The binder in these trials, a nanobody, covers a surface of loops and neighbouring helices on a flavodoxin-like domain-containing protein from Bacteroidia.

Target sequence: MGEITSKTAIIFATNYGTTEKVAEYLAENIVRSKPSIFNVKDVSEIDLSKFDTVILGGSVYLGDIQKEMSDFCAKYTKELLEKKLGLFLCGIEPEMVRQDEELKMAYPKALYNHAQATAFVGGEIHMELLNPSQKFITQTLLGIKTSSSFLQYDLIDIFICQMELNDSKCNICD

Starting nanobody: QVQLVESGGGLVQAEGSLRLSCLVSGDVLSVAVVGWYRQAPGKQREFVARILLDGSTEYADSVRGRFTISKDNSKKTLYLQMGSLQPEDTAVYYCRLDTFRSYWGQGTQVTVSS

Structure prediction before any mutation:
Amino acid sequence: MGEITSKTAIIFATNYGTTEKVAEYLAENIVRSKPSIFNVKDVSEIDLSKFDTVILGGSVYLGDIQKEMSDFCAKYTKELLEKKLGLFLCGIEPEMVRQDEELKMAYPKALYNHAQATAFVGGEIHMELLNPSQKFITQTLLGIKTSSSFLQYDLIDIFICQMELNDSKCNICD
Amino acid sequence: QVQLVESGGGLVQAEGSLRLSCLVSGDVLSVAVVGWYRQAPGKQREFVARILLDGSTEYADSVRGRFTISKDNSKKTLYLQMGSLQPEDTAVYYCRLDTFRSYWGQGTQVTVSS
């Protein structure tokens, strides 16, 4: 009964559009009901009672996760602890230990421990969106000369499986 | 190769002052978001202060007015001037640099005695 009327909210914060791209991919790949997608900057108040499942996502390209996402988590901690919760993070950190540290730092400890699934899903560099200093860093220091995607769609699919939102994603390995 | 080396930590009495330094290898200090974080025993690492790309600064509420972040690009050094120190400021302090990836120093211990 509840599974047909189950409702998912995907709430994201983005600087360069990659986190929104991940949110859209999630929405396209969650079955039974179409998720509602919210940019955290556009929601001053949200009625979380309408949703039994909540997915949060942000990025860490230039320091901590976006302040708007941190503020949202702080404001709605009690409500989020009553939901089936998923947490994802975008970034280009290549080392798994560092990825795990960034993910744990991005969200309040209570929400991280409560979450049914957490994932560091990679990120993107969009050269056309960078200012001159950022282009200098990416081209000369990081060795990234053209727009590049490091998104790990297999990790996003595993996250969907772990959230129990599409069983077909649970058979990613042969 | 970006490496960060903190120094200047130590034991200080309450209401005292310390100046932390972070030497940044590579030629990246002028083009990165740079900052200080700290971690007290049994707690999560938390934000202290940062300098944004436009030169503006941000501080955690708990340190605003007491701590000053600055940098000297010619010396490749990031600084944290800590004043009016309290026992609650006791932590390992970490230098952080963000250039689409995060780089961390090893940390330097600050201990504030009552």
């Amino acid at each position: 009964m509840g599974e047909i009327t189950s409702k998912t909210a995907i709430i994201f914060a983005t600087n360069y559009g990659t986190t929104e791209k991940v949110a859209e991919y999630l929405a396209e790949n969650i079955v039974r009901s179409k998720p509602s997608i919210f940019n955290v900057k556009d929601v001053s108040e949200i009625d979380l009672s309408k949703f039994d499942t909540v997915i949060l996502g942000g990025s860490v390209y230039l320091g901590d996760i976006q302040k708007e996402m941190s503020d949202f988590c702080a404001k709605y901690t009690k409500e989020l602890l009553e939901k089936k919760l998923g947490l994802f993070l975008c970034g280009i950190e290549p080392e798994m230990v560092r990825q795990d540290e960034e993910l744990k730092m991005a969200y309040p400890k209570a929400l991280y421990n409560h979450a049914q699934a957490t994932a560091f899903v990679g990120g993107e560099i969009h050269m056309e969106l960078l200012n001159p200093s950022q282009k200098f860093i990416t081209q000369t220091l990081l060795g990234i000369k053209t727009s590049s995607s490091f998104l790990q769609y297999d990790l996003i699919d595993i996250f969907i499986c772990q959230m129990e939102l599409n069983d077909s994603k649970c058979n990613i390995c042969d | 190769q970006v490496q960060l080396v903190e120094s200047g930590g130590g034991l200080v009495q309450a209401e005292g002052s310390l100046r932390l330094s972070c030497l940044v290898s590579g030629d990246v200090l002028s083009v990165a978001v740079v900052g200080w974080y700290r971690q007290a025993p049994g707690k999560q690492r938390e934000f202290v202060a940062r300098i944004l790309l436009d030169g503006s600064t941000e501080y955690a509420d708990s340190v605003r007015g007491r701590f000053t972040i600055s940098k000297d690009n010619s010396k490749k050094t990031l600084y944290l001037q800590m004043g009016s120190l309290q026992p609650e400021d006791t932590a390992v302090y970490y230098c952080r640099l963000d250039t689409f990836r995060s780089y961390w120093g090893q940390g330097t211990q600050v201990t504030v005695s009552s």

All structures and effects on binding described here are computed, and none is measured in a laboratory. Numbering is sequential along each chain and follows no antibody scheme. Mutations are always in the binder, and each trial starts from the baseline, the best design so far.

Trial 1. The starting design has no reliable placement on the target, so the contacts of its CDR3 residue Asp98 are unknown. Does serine in place of Asp98 improve binding?

Result: Yes, a predicted improvement, and this becomes the baseline. Ser98 rests against target Leu62, a nonpolar neighbour that probably suits a small, neutral side chain better than a carboxylate.

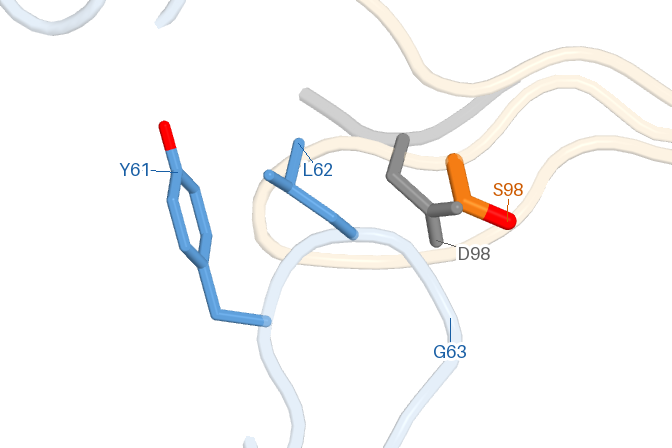
Serine in place of Asp98, with the old side chain gray, the new one orange and target Tyr61, Leu62 and Gly63 blue. In every panel, a dashed line is a polar contact in that particular model; the text counts only contacts that most of the models share.

Trial 2. Binder Thr99 touches target Ile137 and shares a backbone hydrogen bond with target Leu62. What happens to binding with phenylalanine in its place?

Result: It is predicted to rise, and the mutation is kept. Phe99 loses that bond but lies against target Leu62, Gln134, Ile137 and Thr138, so broader packing may explain the gain. Binder Tyr37 also gains a hydrogen bond to target Asp64.

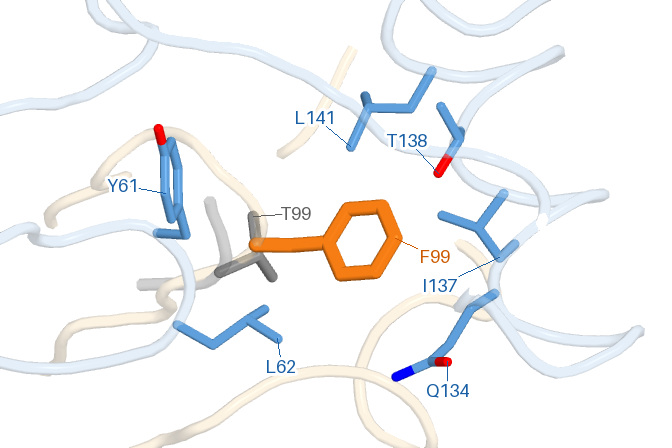
Phenylalanine in place of Thr99, with target Leu62, Gln134, Ile137 and Thr138.

Trial 3. Binder Ser102 hydrogen-bonds to target Glu102. Does the nanobody bind better with leucine in place of Ser102?

Result: No, predicted binding is far worse, and the variant cannot be placed reliably. Losing a hydroxyl beside an acidic residue is a plausible cause.

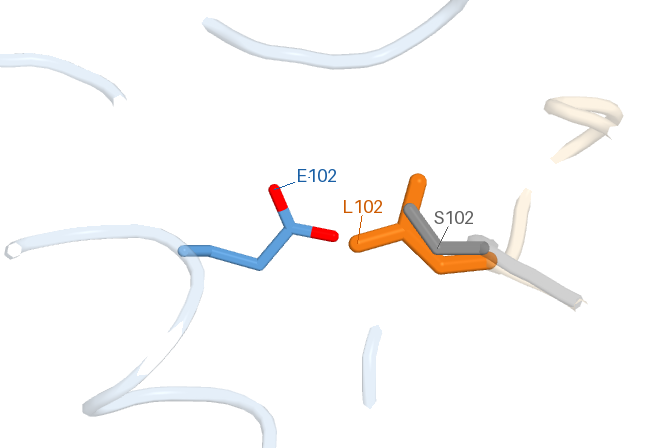
Leucine in place of Ser102, overlaid on the baseline pose beside target Glu102.

Trial 4. Binder Ser102 bonds to target Glu102, and binder Tyr103 touches target Leu141. If the budget covers only improvements, does arginine in place of Ser102 with glutamate in place of Tyr103 qualify?

Result: It doesn't; predicted binding falls sharply, with no dependable pose. Arginine may fit poorly, or glutamate may be unwelcome beside leucine, but the two effects cannot be separated.

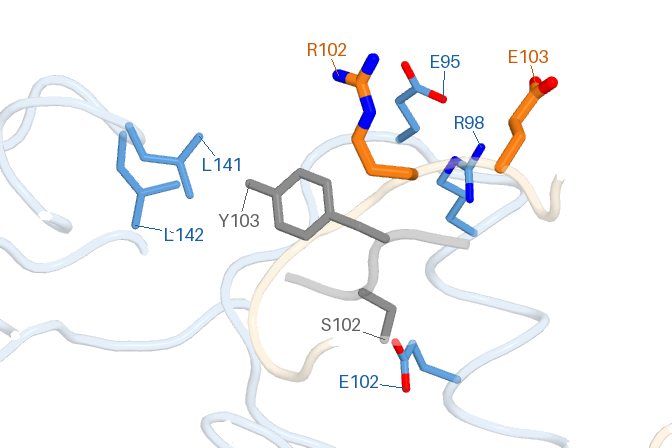
Arginine and glutamate in place of Ser102 and Tyr103, overlaid on the baseline pose near target Glu102 and Leu141.

Trial 5. Is tyrosine in place of Ser102, the partner of target Glu102, an improvement?

Result: No; predicted binding is about the same, and serine stays. Tyr102 leans on target Glu102 and hydrogen-bonds to target Asp64 and the Gly63 backbone. Binder Arg96 loses its salt bridge to target Glu102, perhaps cancelling those gains.

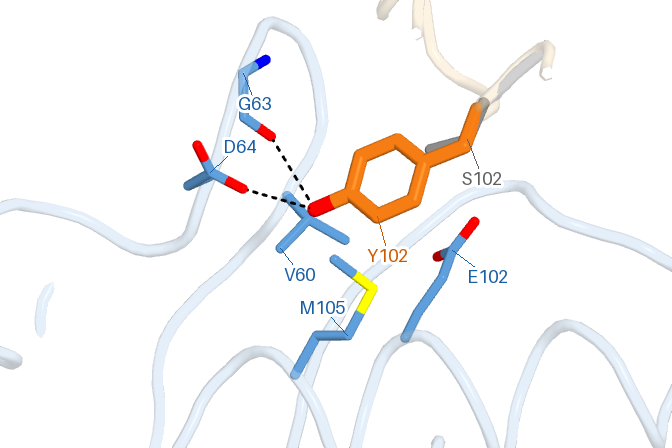
Tyrosine in place of Ser102, with target Gly63, Asp64 and Glu102.

Trial 6. Binder Val28, in CDR1, touches target Ile137, and binder Arg101 touches target Pro94 and Leu142. Binder Phe100 sits among target Tyr61, Ile92, Ile125, Leu130 and Leu142, with a backbone hydrogen bond to Tyr61. What happens with glutamate in place of Val28, leucine in place of Phe100 and isoleucine in place of Arg101?

Result: Predicted binding goes up, and all three enter the baseline. Glu28 only grazes target Ile137 and Leu141. Leu100 keeps the backbone bond and most neighbours, exchanging target Leu130 for Thr138, while Ile101 meets target Ile92 and Glu93. Nonpolar packing may help, but no single mutation can take the credit.

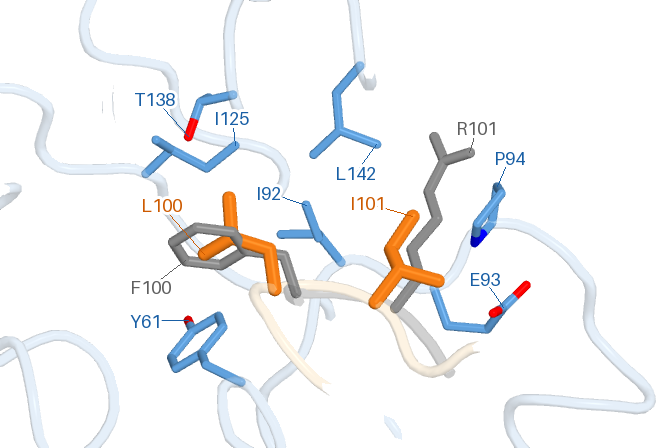
Leucine and isoleucine in place of Phe100 and Arg101, with target Tyr61, Ile92, Glu93 and Leu142.

Trial 7. Binder Ser98 rests on target Leu62. Is binding better with methionine in its place?

Result: No, it is predicted to be far worse. Met98 touches target Leu62 and Gly63, but binder Leu100 loses its backbone bond to target Tyr61. The longer side chain may displace the loop.

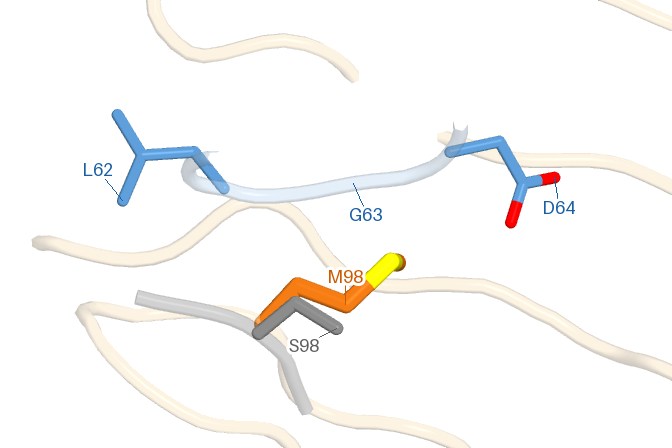
Methionine in place of Ser98, with target Leu62, Gly63 and Asp64.

Trial 8. Only gains in binding merit the expense. Does aspartate in place of Ser98, beside target Leu62, qualify?

Result: It doesn't; modelled binding drops steeply. Asp98 contacts target Leu62 and Gly63, neither of which offsets its charge, so the cost may come from shielding a carboxylate from water.

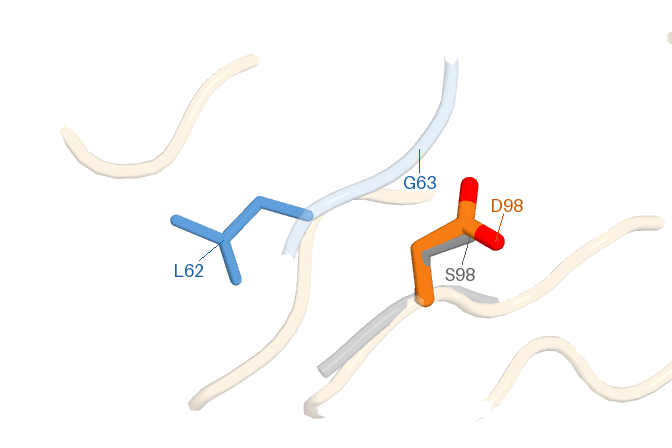
Aspartate in place of Ser98, with target Leu62 and Gly63.

Trial 9. Does asparagine in place of Ser98 improve on serine, with its contact to target Leu62?

Result: No, a predicted regression, though milder than with methionine or aspartate. Asn98 touches target Leu62 and Gly63 and hydrogen-bonds to the latter's backbone. Together, these variants suggest that both bulk and negative charge are costly here.

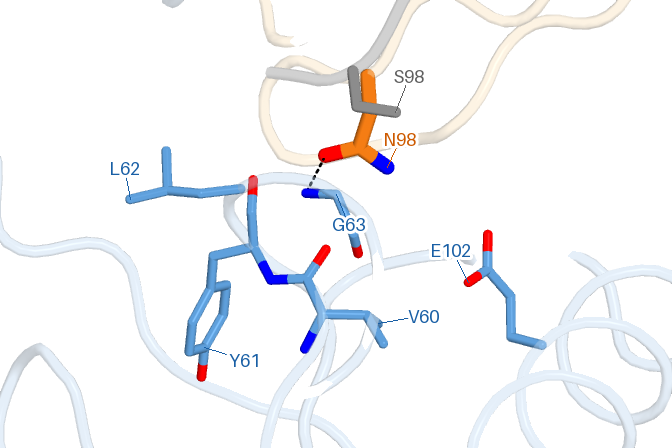
Asparagine in place of Ser98, with target Tyr61, Leu62 and Gly63.

Trial 10. Binder Glu28 just brushes target Ile137 and Leu141. What happens with lysine in its place?

Result: Binding is expected to fall a long way, and no trustworthy pose emerges. Charge reversal may matter, but such light contacts do not explain the loss.

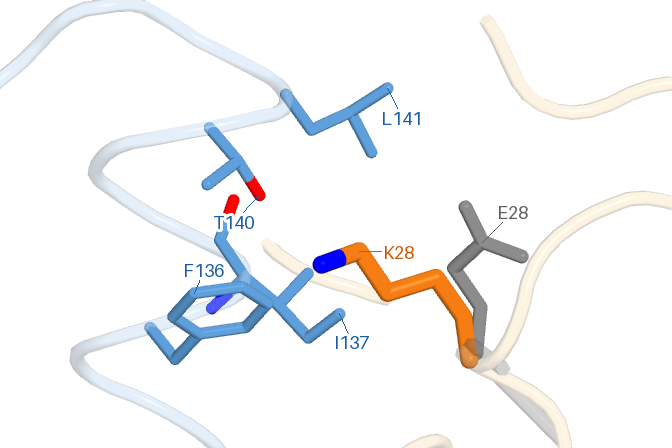
Lysine in place of Glu28, overlaid on the baseline pose near target Ile137 and Leu141.

Trial 11. Does the nanobody bind better with methionine in place of Glu28, at the same lightly touched spot?

Result: No, computed binding is far worse. Met28 settles against target Ile137 and Leu141, but binder Val2 leaves Leu141, binder Tyr37 loses its bond to target Asp64, and binder Leu100 leaves target Ile125. Closer packing here may disturb the fit elsewhere.

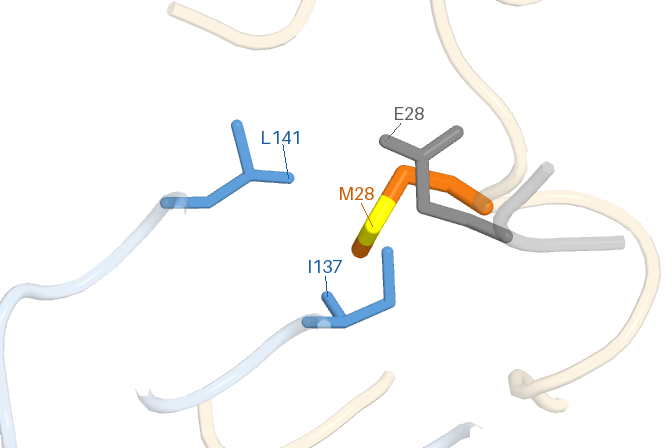
Methionine in place of Glu28, with target Ile137 and Leu141.

Trial 12. Binder Arg50, in CDR2, forms a salt bridge with target Asp64, while binder Ser98 and Tyr103 touch target Leu62 and Leu141, respectively. Does a variant with aspartate in place of both Arg50 and Ser98, and phenylalanine in place of Tyr103, qualify as a gain?

Result: It doesn't; predicted binding is much lower. Asp50 puts a like charge near target Asp64, Asp98 touches target Leu62 and Gly63, and Phe103 still meets target Leu141. Repulsion probably contributes, although Asp98 alone already causes a large loss.

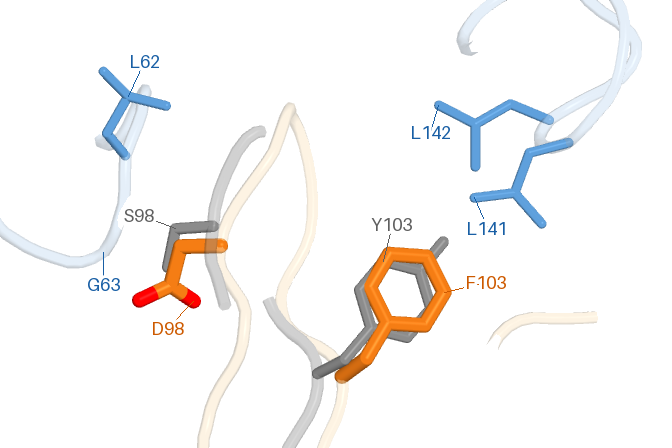
Aspartate and phenylalanine in place of Ser98 and Tyr103, with target Leu62, Gly63 and Leu141.

Trial 13. Binder Ile101 lies against target Ile92 and Glu93. Is aspartate in its place an improvement?

Result: No, a large predicted regression, without a reliable pose. A carboxylate probably suits neither the nonpolar neighbour nor the acidic one.

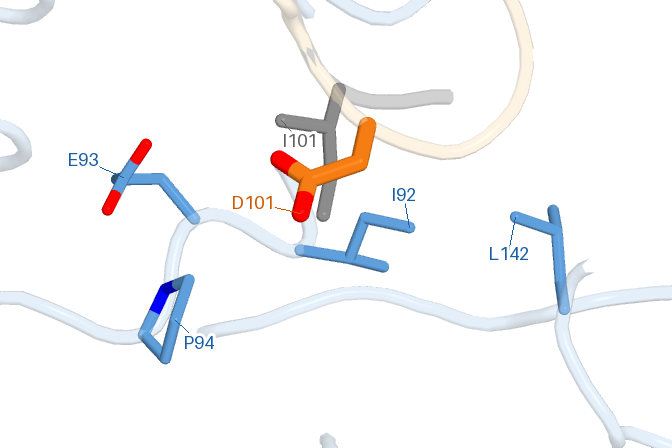
Aspartate in place of Ile101, with target Ile92 and Glu93.

Trial 14. What happens with threonine in place of Ile101, against those same two target residues?

Result: Predicted binding goes down. Thr101 hydrogen-bonds to target Glu93 but gives up isoleucine's packing, and binder Leu100 stops packing against target Tyr61. The new bond apparently fails to repay those losses.

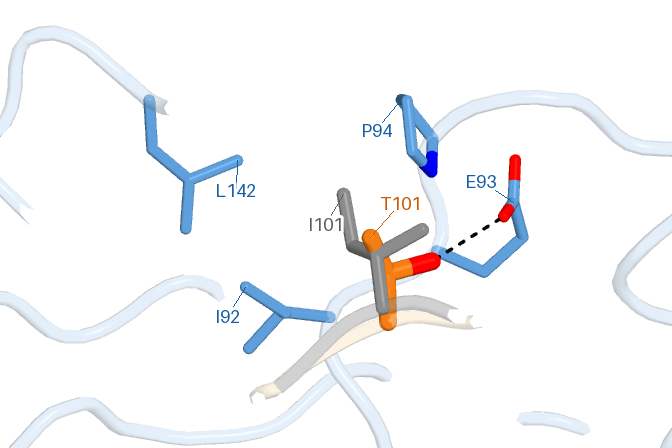
Threonine in place of Ile101, with target Ile92 and Glu93.

Trial 15. Binder Leu100 nestles among target Tyr61, Ile92, Ile125, Thr138 and Leu142, bonded to the Tyr61 backbone. Is binding better with glutamate in its place?

Result: No, it is modelled as far worse, and the binder's placement becomes uncertain. Burying a charge in this mostly hydrophobic pocket is the likely problem.

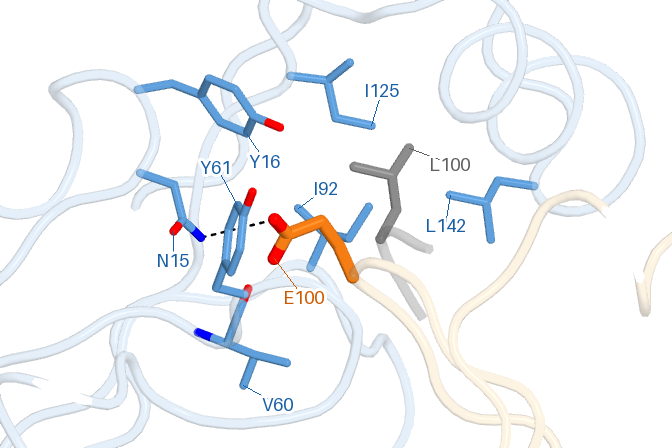
Glutamate in place of Leu100, with target Tyr61, Ile92, Ile125 and Leu142.

Trial 16. Binder Leu100 occupies that pocket, while binder Leu29 has no consistent target contact. On a budget reserved for improvements, does isoleucine in place of Leu29 with tryptophan in place of Leu100 qualify?

Result: It qualifies; predicted binding goes up, and both join the baseline. Trp100 retains leucine's contacts, reaches target Tyr16 and Leu130, and hydrogen-bonds to target Thr138. Ile29 makes no lasting contact. Fuller pocket filling is a plausible reason, though neither mutation is tested alone.

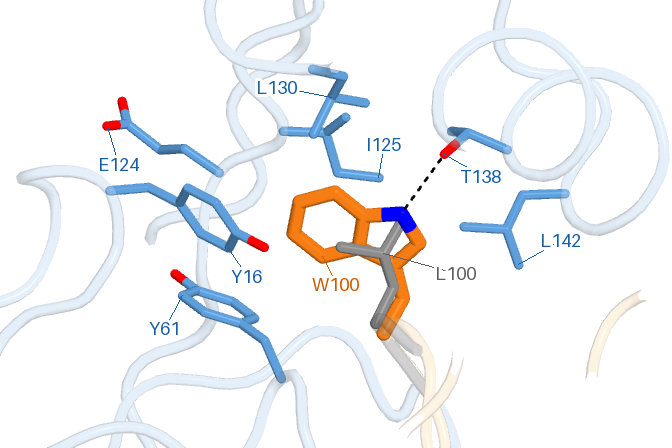
Tryptophan in place of Leu100, with target Tyr16, Tyr61, Leu130 and Thr138.

Trial 17. Binder Arg96 touches target Gly63 and forms a salt bridge with target Asp64. Does tyrosine in its place improve binding?

Result: No, a large regression is predicted. Tyr96 has no persistent target contact, and binder Tyr37 and Ser98 lose their packing against target Asp64 and Leu62, respectively. The salt bridge probably anchors this region.

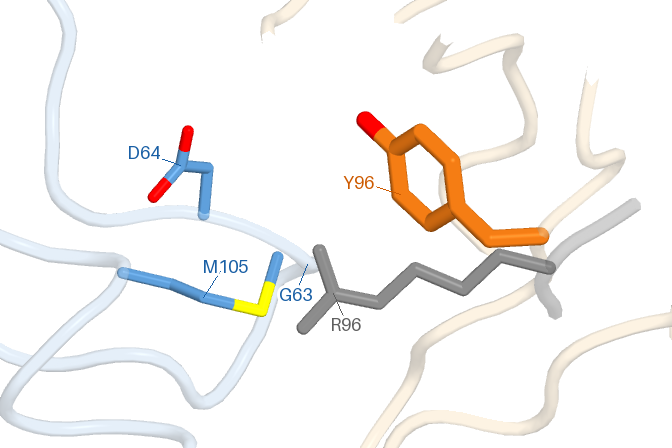
Tyrosine in place of Arg96, with target Gly63, Asp64 and Met105.

Trial 18. Binder Arg50 pairs with target Asp64, binder Leu53 touches target Leu62, and binder Glu58 skims target Lys67. What happens with leucine in place of Arg50, phenylalanine in place of Leu53 and aspartate in place of Glu58?

Result: Predicted binding falls sharply. Leu50 scarcely reaches target Asp64, Phe53 still contacts target Leu62, and Asp58 has no regular partner. The lost salt bridge is a likely contributor, but its effect is not isolated.

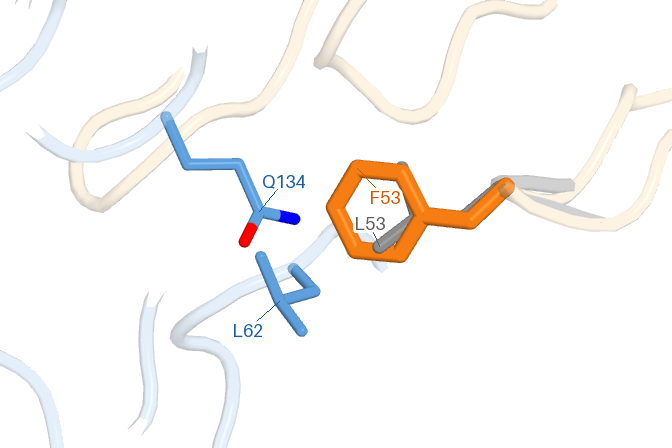
Phenylalanine in place of Leu53, with target Leu62 and Gln134.

The best design comes from trial 16 and is predicted to bind far better than the start, with a confidently modelled interface. It carries Glu28, Ile29, Ser98, Phe99, Trp100 and Ile101.

Final sequence: QVQLVESGGGLVQAEGSLRLSCLVSGDEISVAVVGWYRQAPGKQREFVARILLDGSTEYADSVRGRFTISKDNSKKTLYLQMGSLQPEDTAVYYCRLSFWISYWGQGTQVTVSS

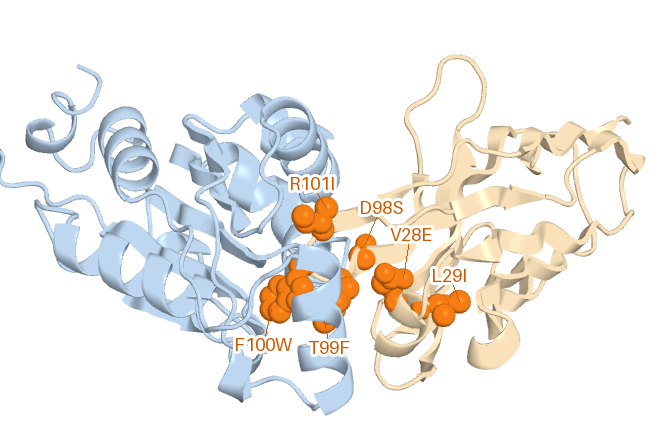
The final complex, with the target pale blue, the binder pale orange and side chains that differ from the start as orange spheres.

Against this target, the predictions favor a hydrophobic stretch of CDR3. It has an aromatic ring at binder position 99 against target Gln134, Ile137 and Thr138, a large nonpolar side chain at 100 in the pocket beside target Tyr61, and a nonpolar one at 101 against target Ile92. They also favor a small, neutral residue at 98, arginines at 50 and 96 paired with target Asp64, and glutamate over lysine or methionine at 28. They weigh against acidic side chains at binder positions 98, 100 and 101, extra bulk at 98, and leucine at 102, where hydroxyl-bearing serine and tyrosine fare about equally.